# Reading a nanobody interface with ribonuclease HII

A tyrosine on a β-strand, flanked by helices, marked this nanobody's site on ribonuclease HII from Francisella tularensis subsp. mediasiatica. All structures and binding effects here were computed, and none should be taken as an experimental result.

Target: MIILGIDEAGRGPLSGPVVAAGVILDQDKIIDGLADSKKLTEKKRQSLYQQIITHAKAYTIVEINPQQIDELNILQATLKAMHQVANNLERQFDKVLVDGNKLPNWDYNSEAIVKGDSKIIEISAASILAKVHRDNICLEHDRLYPQYGFAKHKGYPTKEHLENIKKYGVLDIHRKSYKPVQVLLNE

Starting nanobody: QLQLVESGGGLVQAGGSMRLSCAASGTFRILEMGWHRQAPGKQRELVAKIIFEVPVYDDSVKGRFTISRDNTKNTVYLQMNSLKVEDTAVYYCAAILVYDSGKKYWGQGTQVTVSS

The predicted pose of the binder on its target:
């Protein structure tokens, strides 16, 4: 049975895209460390990211940008991203296992697995891809907008992030439908 | 439409070096860029690809070829060292867009010929 694992990263941040990733593992190219349910270091996560894009049987990464999140809402944007992940890998899997408690509306043989990233190695691999990929986007945002602290807070609504939005303004990469951002726009 | 323009191909003696570049048109957000090659009578095969600054190489070129990417210019480079006659092929630039990651875009190809 060929399993596609799906997970997302970035539902909570005030900025940047939500990222969904899908992974089909190659049974002949074992990636060590995916079965660890413990907290991974950033260095180990980056190493696993490279091993996954090198050795996985297939993978895909889908971003949904802040404007689309604002148009849809975060739940629908996340489900859209996950749907596109499965569509990108169509006919390459027998079953889809999705992290969480909600599935896209699709005809695929599938199951939602609560805390699936700690239970299912395909979901763990997808979780790593989504997380590391989104962190790299935050590093690019930090380079473009060094005043906001994106490298550190990753777009989450920390005190630093909110203070810097107030001081330097709302950016095109901010999710204008999120309440903390709307409050700052309306002042 | 996304257009990929390769440059840098040509004729080189075995043991020599060559650098390929590929520039993507426009302001598209590109997930992945890379190089494939096709020798006469053979199928197109991956040489190297890169996402952000994370490279992946085919085993036949590891240690000899280096892929790099300038994200500010949407440009990818392939530095080819210690070239062998077996590296003779048409080299194609490839890209995958973030917002259409199910589709791969191709350049026109550039000939690399390695003579003994």
């Amino acid at each position: 049975m060929i399993i596609l694992g799906i997970d997302e990263a970035g539902r909570g941040p005030l900025s940047g895209p939500v990222v969904a990733a899908g992974v089909i593992l190659d049974q002949d190219k074992i990636i060590d460390g995916l079965a660890d349910s413990k907290k991974l270091t950033e260095k180990k996560r980056q190493s696993l990211y490279q091993q996954i894009i090198t050795h996985a049987k297939a993978y895909t990464i889908v971003e949904i940008n802040p404007q689309q999140i604002d148009e849809l809402n975060i739940l629908q944007a996340t489900l859209k991203a996950m749907h596109q992940v499965a569509n990108n890998l169509e006919r390459q899997f027998d079953k889809v296992l999705v992290d969480g408690n909600k599935l896209p509306n699709w005809d695929y043989n599938s199951e939602a697995i609560v805390k699936g990233d700690s239970k299912i190695i395909e979901i763990s691999a997808a979780s790593i891809l989504a997380k590391v990929h989104r962190d790299n986007i935050c590093l690019e945002h930090d380079r473009l907008y060094p005043q906001y602290g994106f490298a550190k807070h990753k777009g989450y609504p920390t005190k630093e992030h909110l203070e810097n939005i107030k001081k330097y303004g709302v950016l095109d990469i901010h999710r204008k439908s999120y309440k903390p951002v709307q409050v700052l726009l309306n002042e | 439409q996304l257009q990929l323009v390769e440059s840098g191909g040509g004729l080189v003696q075995a043991g020599g070096s060559m650098r390929l570049s590929c520039a993507a048109s426009g302001t598209f957000r590109i997930l992945e860029m890379g190089w494939h090659r096709q020798a006469p009578g053979k199928q197109r095969e991956l040489v190297a690809k890169i996402i952000f600054e994370v490279p992946v190489y085919d085993d036949s070129v590891k240690g000899r070829f280096t892929i790099s990417r300038d994200n500010t210019k949407n440009t990818v480079y392939l530095q080819m060292n210690s070239l062998k006659v077996e590296d003779t092929a048409v080299y194609y630039c490839a890209a995958i867009l973030v917002y259409d990651s199910g589709k791969k875009y191709w350049g026109q190809g550039t000939q690399v010929t390695v003579s003994s």

That tyrosine, target Tyr59, met the binder's Glu32, Lys49 and Ile51. Numbering is sequential along each chain rather than by an antibody scheme. Each mutant was built on and compared with the template, meaning the best design up to that point.

## Mutant 1: Y99N

Binder Tyr99, in CDR3, only grazed target Glu63, Asn65 and Gln68. Y99N raised predicted affinity and entered the template.

Asn99 made a backbone-to-backbone hydrogen bond with target Ile61, rested against Val62 and bonded to the backbone of Glu63. The smaller residue probably let the loop settle against the strand.

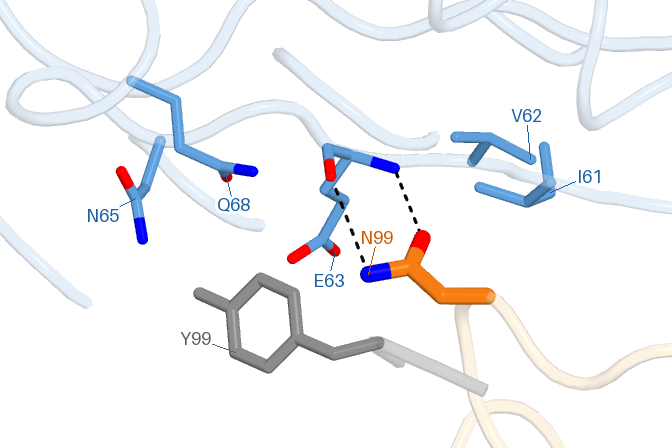
Y99N near target Ile61, Val62, Glu63, Asn65 and Gln68, with the old side chain gray, the new one orange and target residues blue. Throughout, dashed lines are the polar contacts of just the one model drawn; the text goes by what most predictions agree on, which may be fewer bonds.

## Mutant 2: P55T

Binder Pro55, in CDR2, had a backbone hydrogen bond to target Gln50. P55T had a neutral influence on modelled binding, so the template stood.

Threonine kept the same bond, which apparently did not need the proline ring.

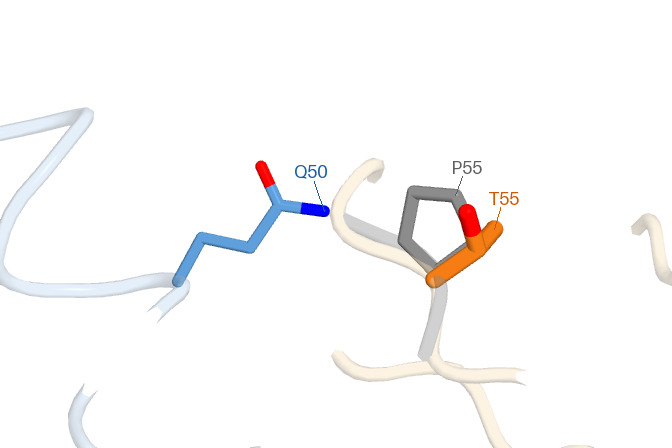
P55T beside target Gln50.

## Mutant 3: G102H

Binder Gly102, in CDR3, lay just within reach of target Asn88. Following G102H, predicted binding was probably weaker, and glycine stayed.

Histidine also only brushed that asparagine. The contacts offered no clear explanation, though the loop may have benefited from glycine's flexibility.

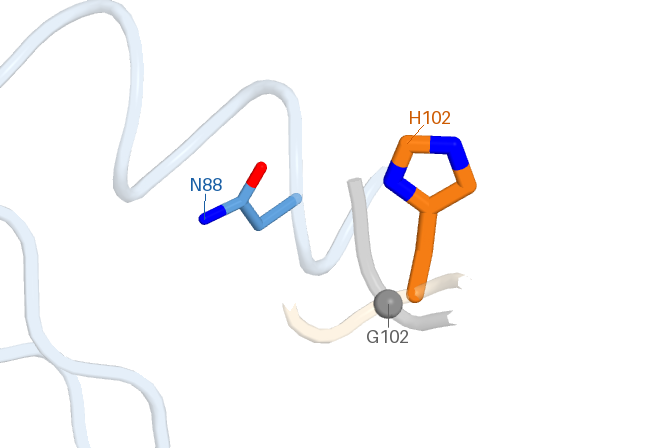
G102H beside target Asn88.

## Mutant 4: K49L

Binder Lys49, in CDR2, hydrogen-bonded to target Tyr59 and the backbone of Ile53. The short version for K49L: far worse predicted binding.

Leucine hardly reached either partner, and binder Asn99 lost part of its hold on the strand. A hydrocarbon side chain cannot donate hydrogen bonds as lysine's amino group does, which likely explained the drop.

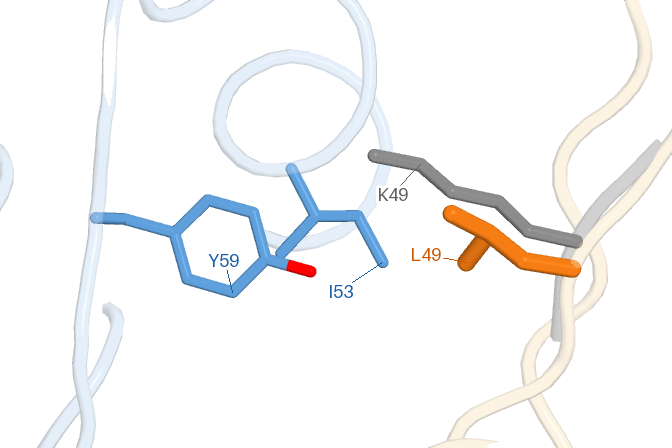
K49L with target Ile53 and Tyr59.

## Mutant 5: F52Q and N99V

Binder Phe52, in CDR2, lay against the target helix bearing His133, Asn136 and Glu140, while binder Asn99 engaged target Ile61 through Glu63. Together, F52Q and N99V sharply lowered predicted affinity.

The mutant could not be placed reliably on the target. Losing the aromatic surface or putting a β-branched residue in CDR3 could each have hurt, but their effects were not separable.

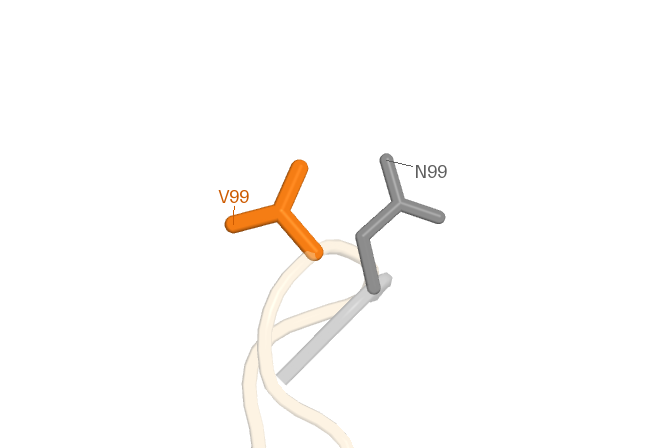
N99V, with the old binder overlaid on the new pose and no target residue near enough to draw.

## Mutant 6: P55H and D100L

Binder Pro55 bonded through its backbone to target Gln50, and Asp100 in CDR3 skimmed target Asn88. P55H with D100L neither favored nor disfavored modelled binding, and neither change was kept.

His55 preserved the backbone bond, while Leu100 remained peripheral. Both positions seemed tolerant, perhaps because their side chains did little at the interface.

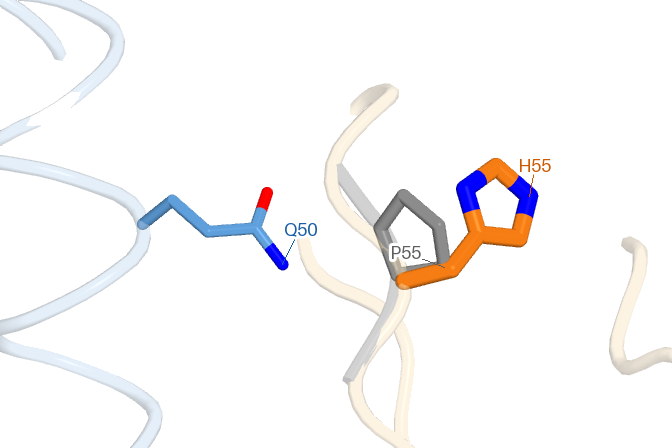
P55H beside target Gln50.

## Mutant 7: E32M and V98A

Binder Glu32, in CDR1, hydrogen-bonded to target Tyr59, and Val98 in CDR3 leaned on target Glu63. Following E32M and V98A, the binder was expected to hold less tightly.

Met32 found no lasting contact, and Ala98 scarcely reached target Glu63. Either the missing hydrogen bond or the reduced packing could have been responsible.

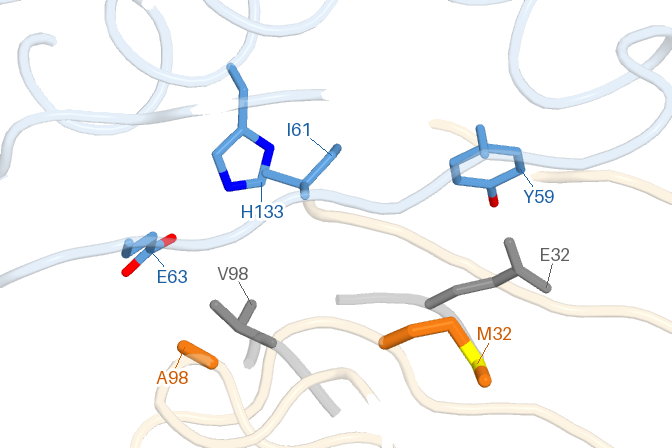
V98A and E32M with target Tyr59, Ile61, Glu63 and His133.

## Mutant 8: K49M and V56L

Binder Lys49 bridged target Ile53 and Tyr59, while Val56, also in CDR2, sat against target Ile53 and Thr54. The short version for K49M with V56L: much weaker computed binding.

Met49 touched target Ile53 but made neither hydrogen bond, and Leu56 contacted target Gln50 and Ile53. Given K49L, losing the lysine was the likelier cause, though this pair alone could not establish that.

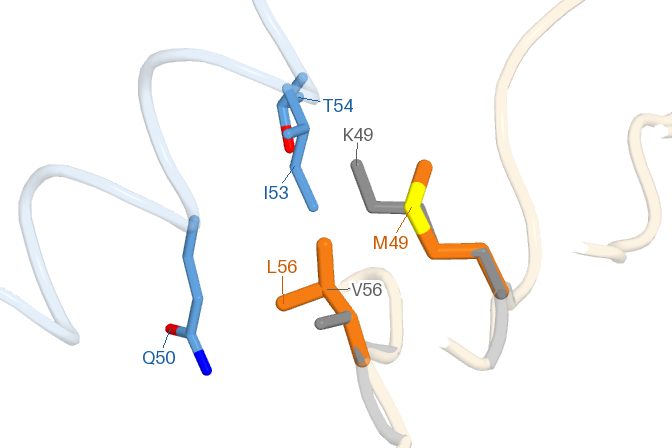
V56L and K49M with target Gln50, Ile53 and Thr54, the old binder overlaid on the new pose.

## Mutant 9: D100R

Binder Asp100 made only glancing contact with target Asn88. D100R left predicted affinity about where it was, and the template stood.

Arg100 gained a backbone hydrogen bond to that asparagine, while binder Arg29 lost its salt bridge to target Glu140. These may have cancelled out, or charge at this edge may have mattered little.

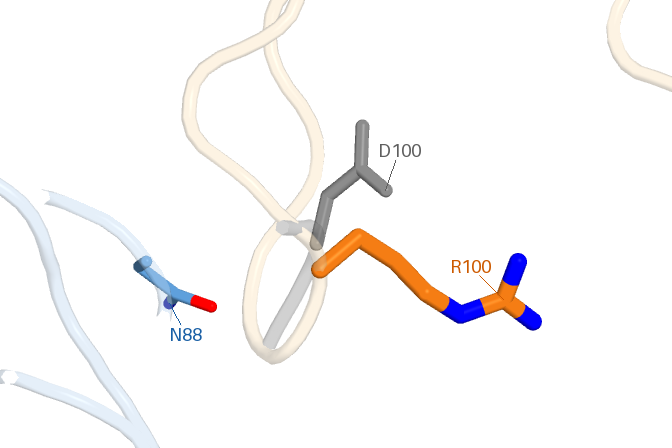
D100R beside target Asn88.

## Mutant 10: P55T and D100K

Binder Pro55 still had its backbone bond to target Gln50, and binder Asp100 its faint contact with target Asn88. P55T with D100K slightly favored predicted binding, and both joined the template.

Thr55 kept its bond, while the backbones of binder Lys100 and Gly102 bonded to target Asn88. Binder Leu31 gained packing against target Tyr59, although the salt bridge to target Glu140 was lost. A subtle loop adjustment seemed plausible. Since P55T alone had been neutral, the gain may have come from the lysine or from the combination.

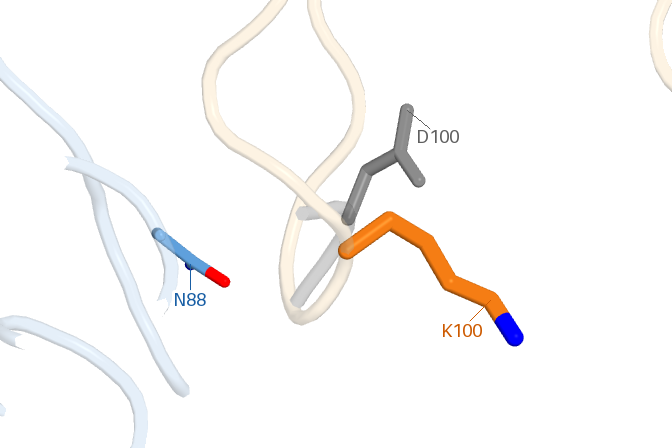
D100K beside target Asn88.

## Mutant 11: N99D and K100D

Binder Asn99 lay along target Ile61 through Glu63, and the backbone of binder Lys100 bonded to target Asn88. Following N99D and K100D, modelled binding was about as tight as before, leaving the template unchanged.

Neither aspartate held a steady contact, but binder Ser101 picked up a hydrogen bond to the backbone of target Ile61, perhaps compensating. This suggested that Y99N may have owed more to removing tyrosine than to asparagine's particular bonds.

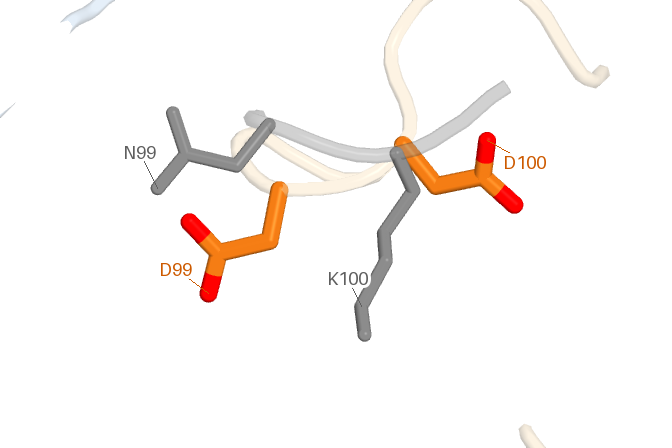
N99D and K100D, with the old binder overlaid on the new pose and no target residue near enough to draw.

## Mutant 12: V56L and V98L

Binder Val56 rested on target Ile53 and Thr54, and binder Val98 on target Ile61 and Glu63. V56L with V98L had a roughly neutral influence on predicted binding, so the valines stayed.

Each leucine kept the same partners, suggesting room for an extra carbon. That also pointed further toward K49M as the problem in mutant 8.

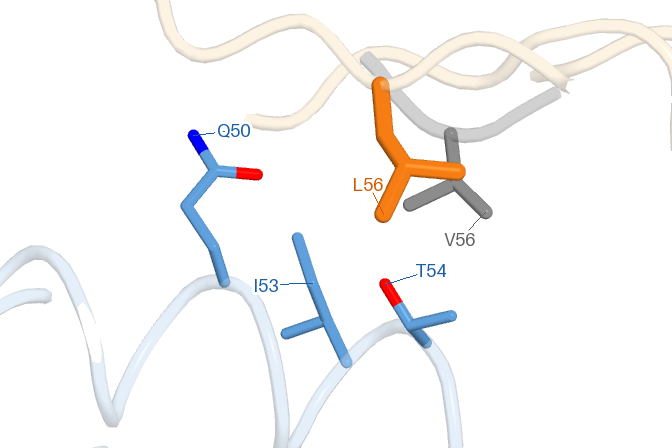
V56L with target Gln50, Ile53 and Thr54.

## Mutant 13: S101N

Binder Ser101, in CDR3, lightly touched target Asn88. Following S101N, the binder was predicted to bind less tightly.

Asn101 made a backbone bond to target Asn88, but binder Val98 and Asn99 lost their contacts with target Ile61, and binder Leu31 came off target Tyr59. Accommodating the larger side chain may have eased CDR3 away from the strand.

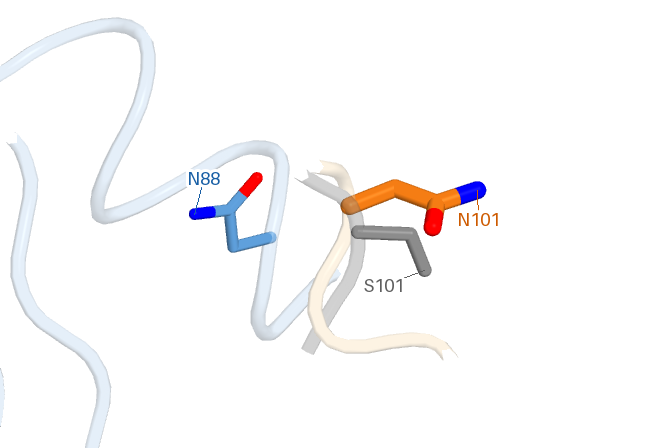
S101N beside target Asn88.

## Mutant 14: E32L

Binder Glu32 held a hydrogen bond to target Tyr59. The short version for E32L: far poorer modelled binding.

Leucine merely grazed the tyrosine, and new bonds from binder Ser101 to target Tyr59 and Thr60 did not make up the difference. Consistent with the mutant carrying E32M, this position appeared to need an acceptor for the tyrosine hydroxyl.

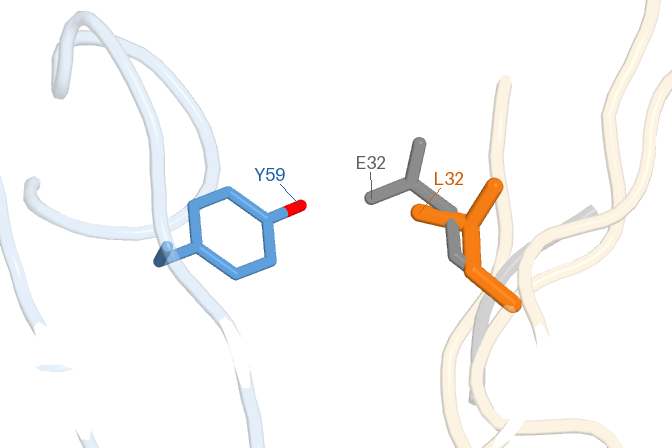
E32L beside target Tyr59.

## Mutant 15: I96T

Binder Ile96, near the start of CDR3, had no persistent target contact. I96T raised predicted affinity and was carried forward.

Threonine had no persistent contact either, so the contacts did not explain the gain. An indirect effect on loop shape was one possibility.

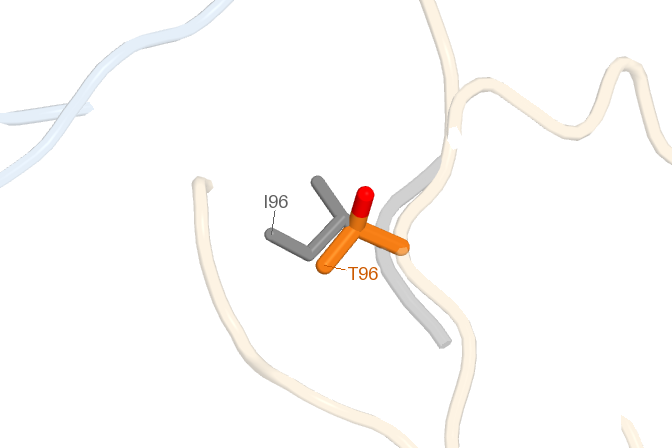
I96T, with no target residue near enough to draw.

## What this target wants from a binder

The best design combined P55T, I96T, Y99N and D100K. Its predicted binding was far better than the starting nanobody's, and its interface was modelled with confidence.

Final nanobody: QLQLVESGGGLVQAGGSMRLSCAASGTFRILEMGWHRQAPGKQRELVAKIIFEVTVYDDSVKGRFTISRDNTKNTVYLQMNSLKVEDTAVYYCAATLVNKSGKKYWGQGTQVTVSS

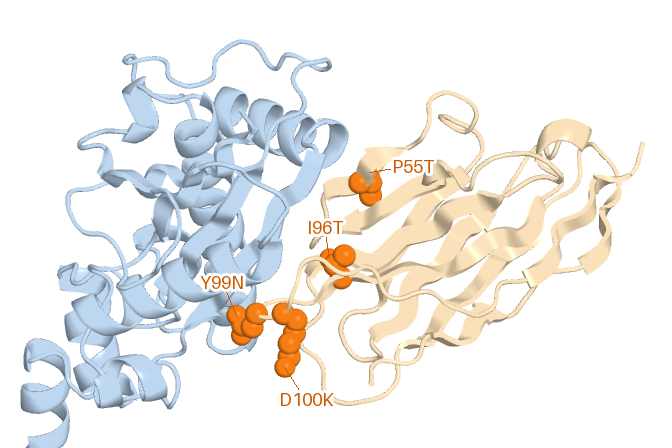
The final complex, with the target pale blue, the binder pale orange and side chains differing from the start as orange spheres.

Above all, the predictions favored polar partners for target Tyr59: glutamate at binder position 32 and lysine at 49, which also reached the backbone of target Ile53. Around them, binder Leu31, Ile51, Phe52 and Val54 supplied packing and Arg29 paired with target Glu63, although none of these was changed alone. Valine or leucine suited binder positions 56 and 98.

In CDR3, the models preferred threonine to isoleucine at 96, a compact polar residue at 99, serine at 101 and probably glycine at 102. Binder positions 55 and 100 worked through their backbones and accepted varied side chains. The changes to avoid, by these predictions, were extra bulk at 101, a return to tyrosine at 99 and, most clearly, hydrophobic replacements for Glu32 or Lys49.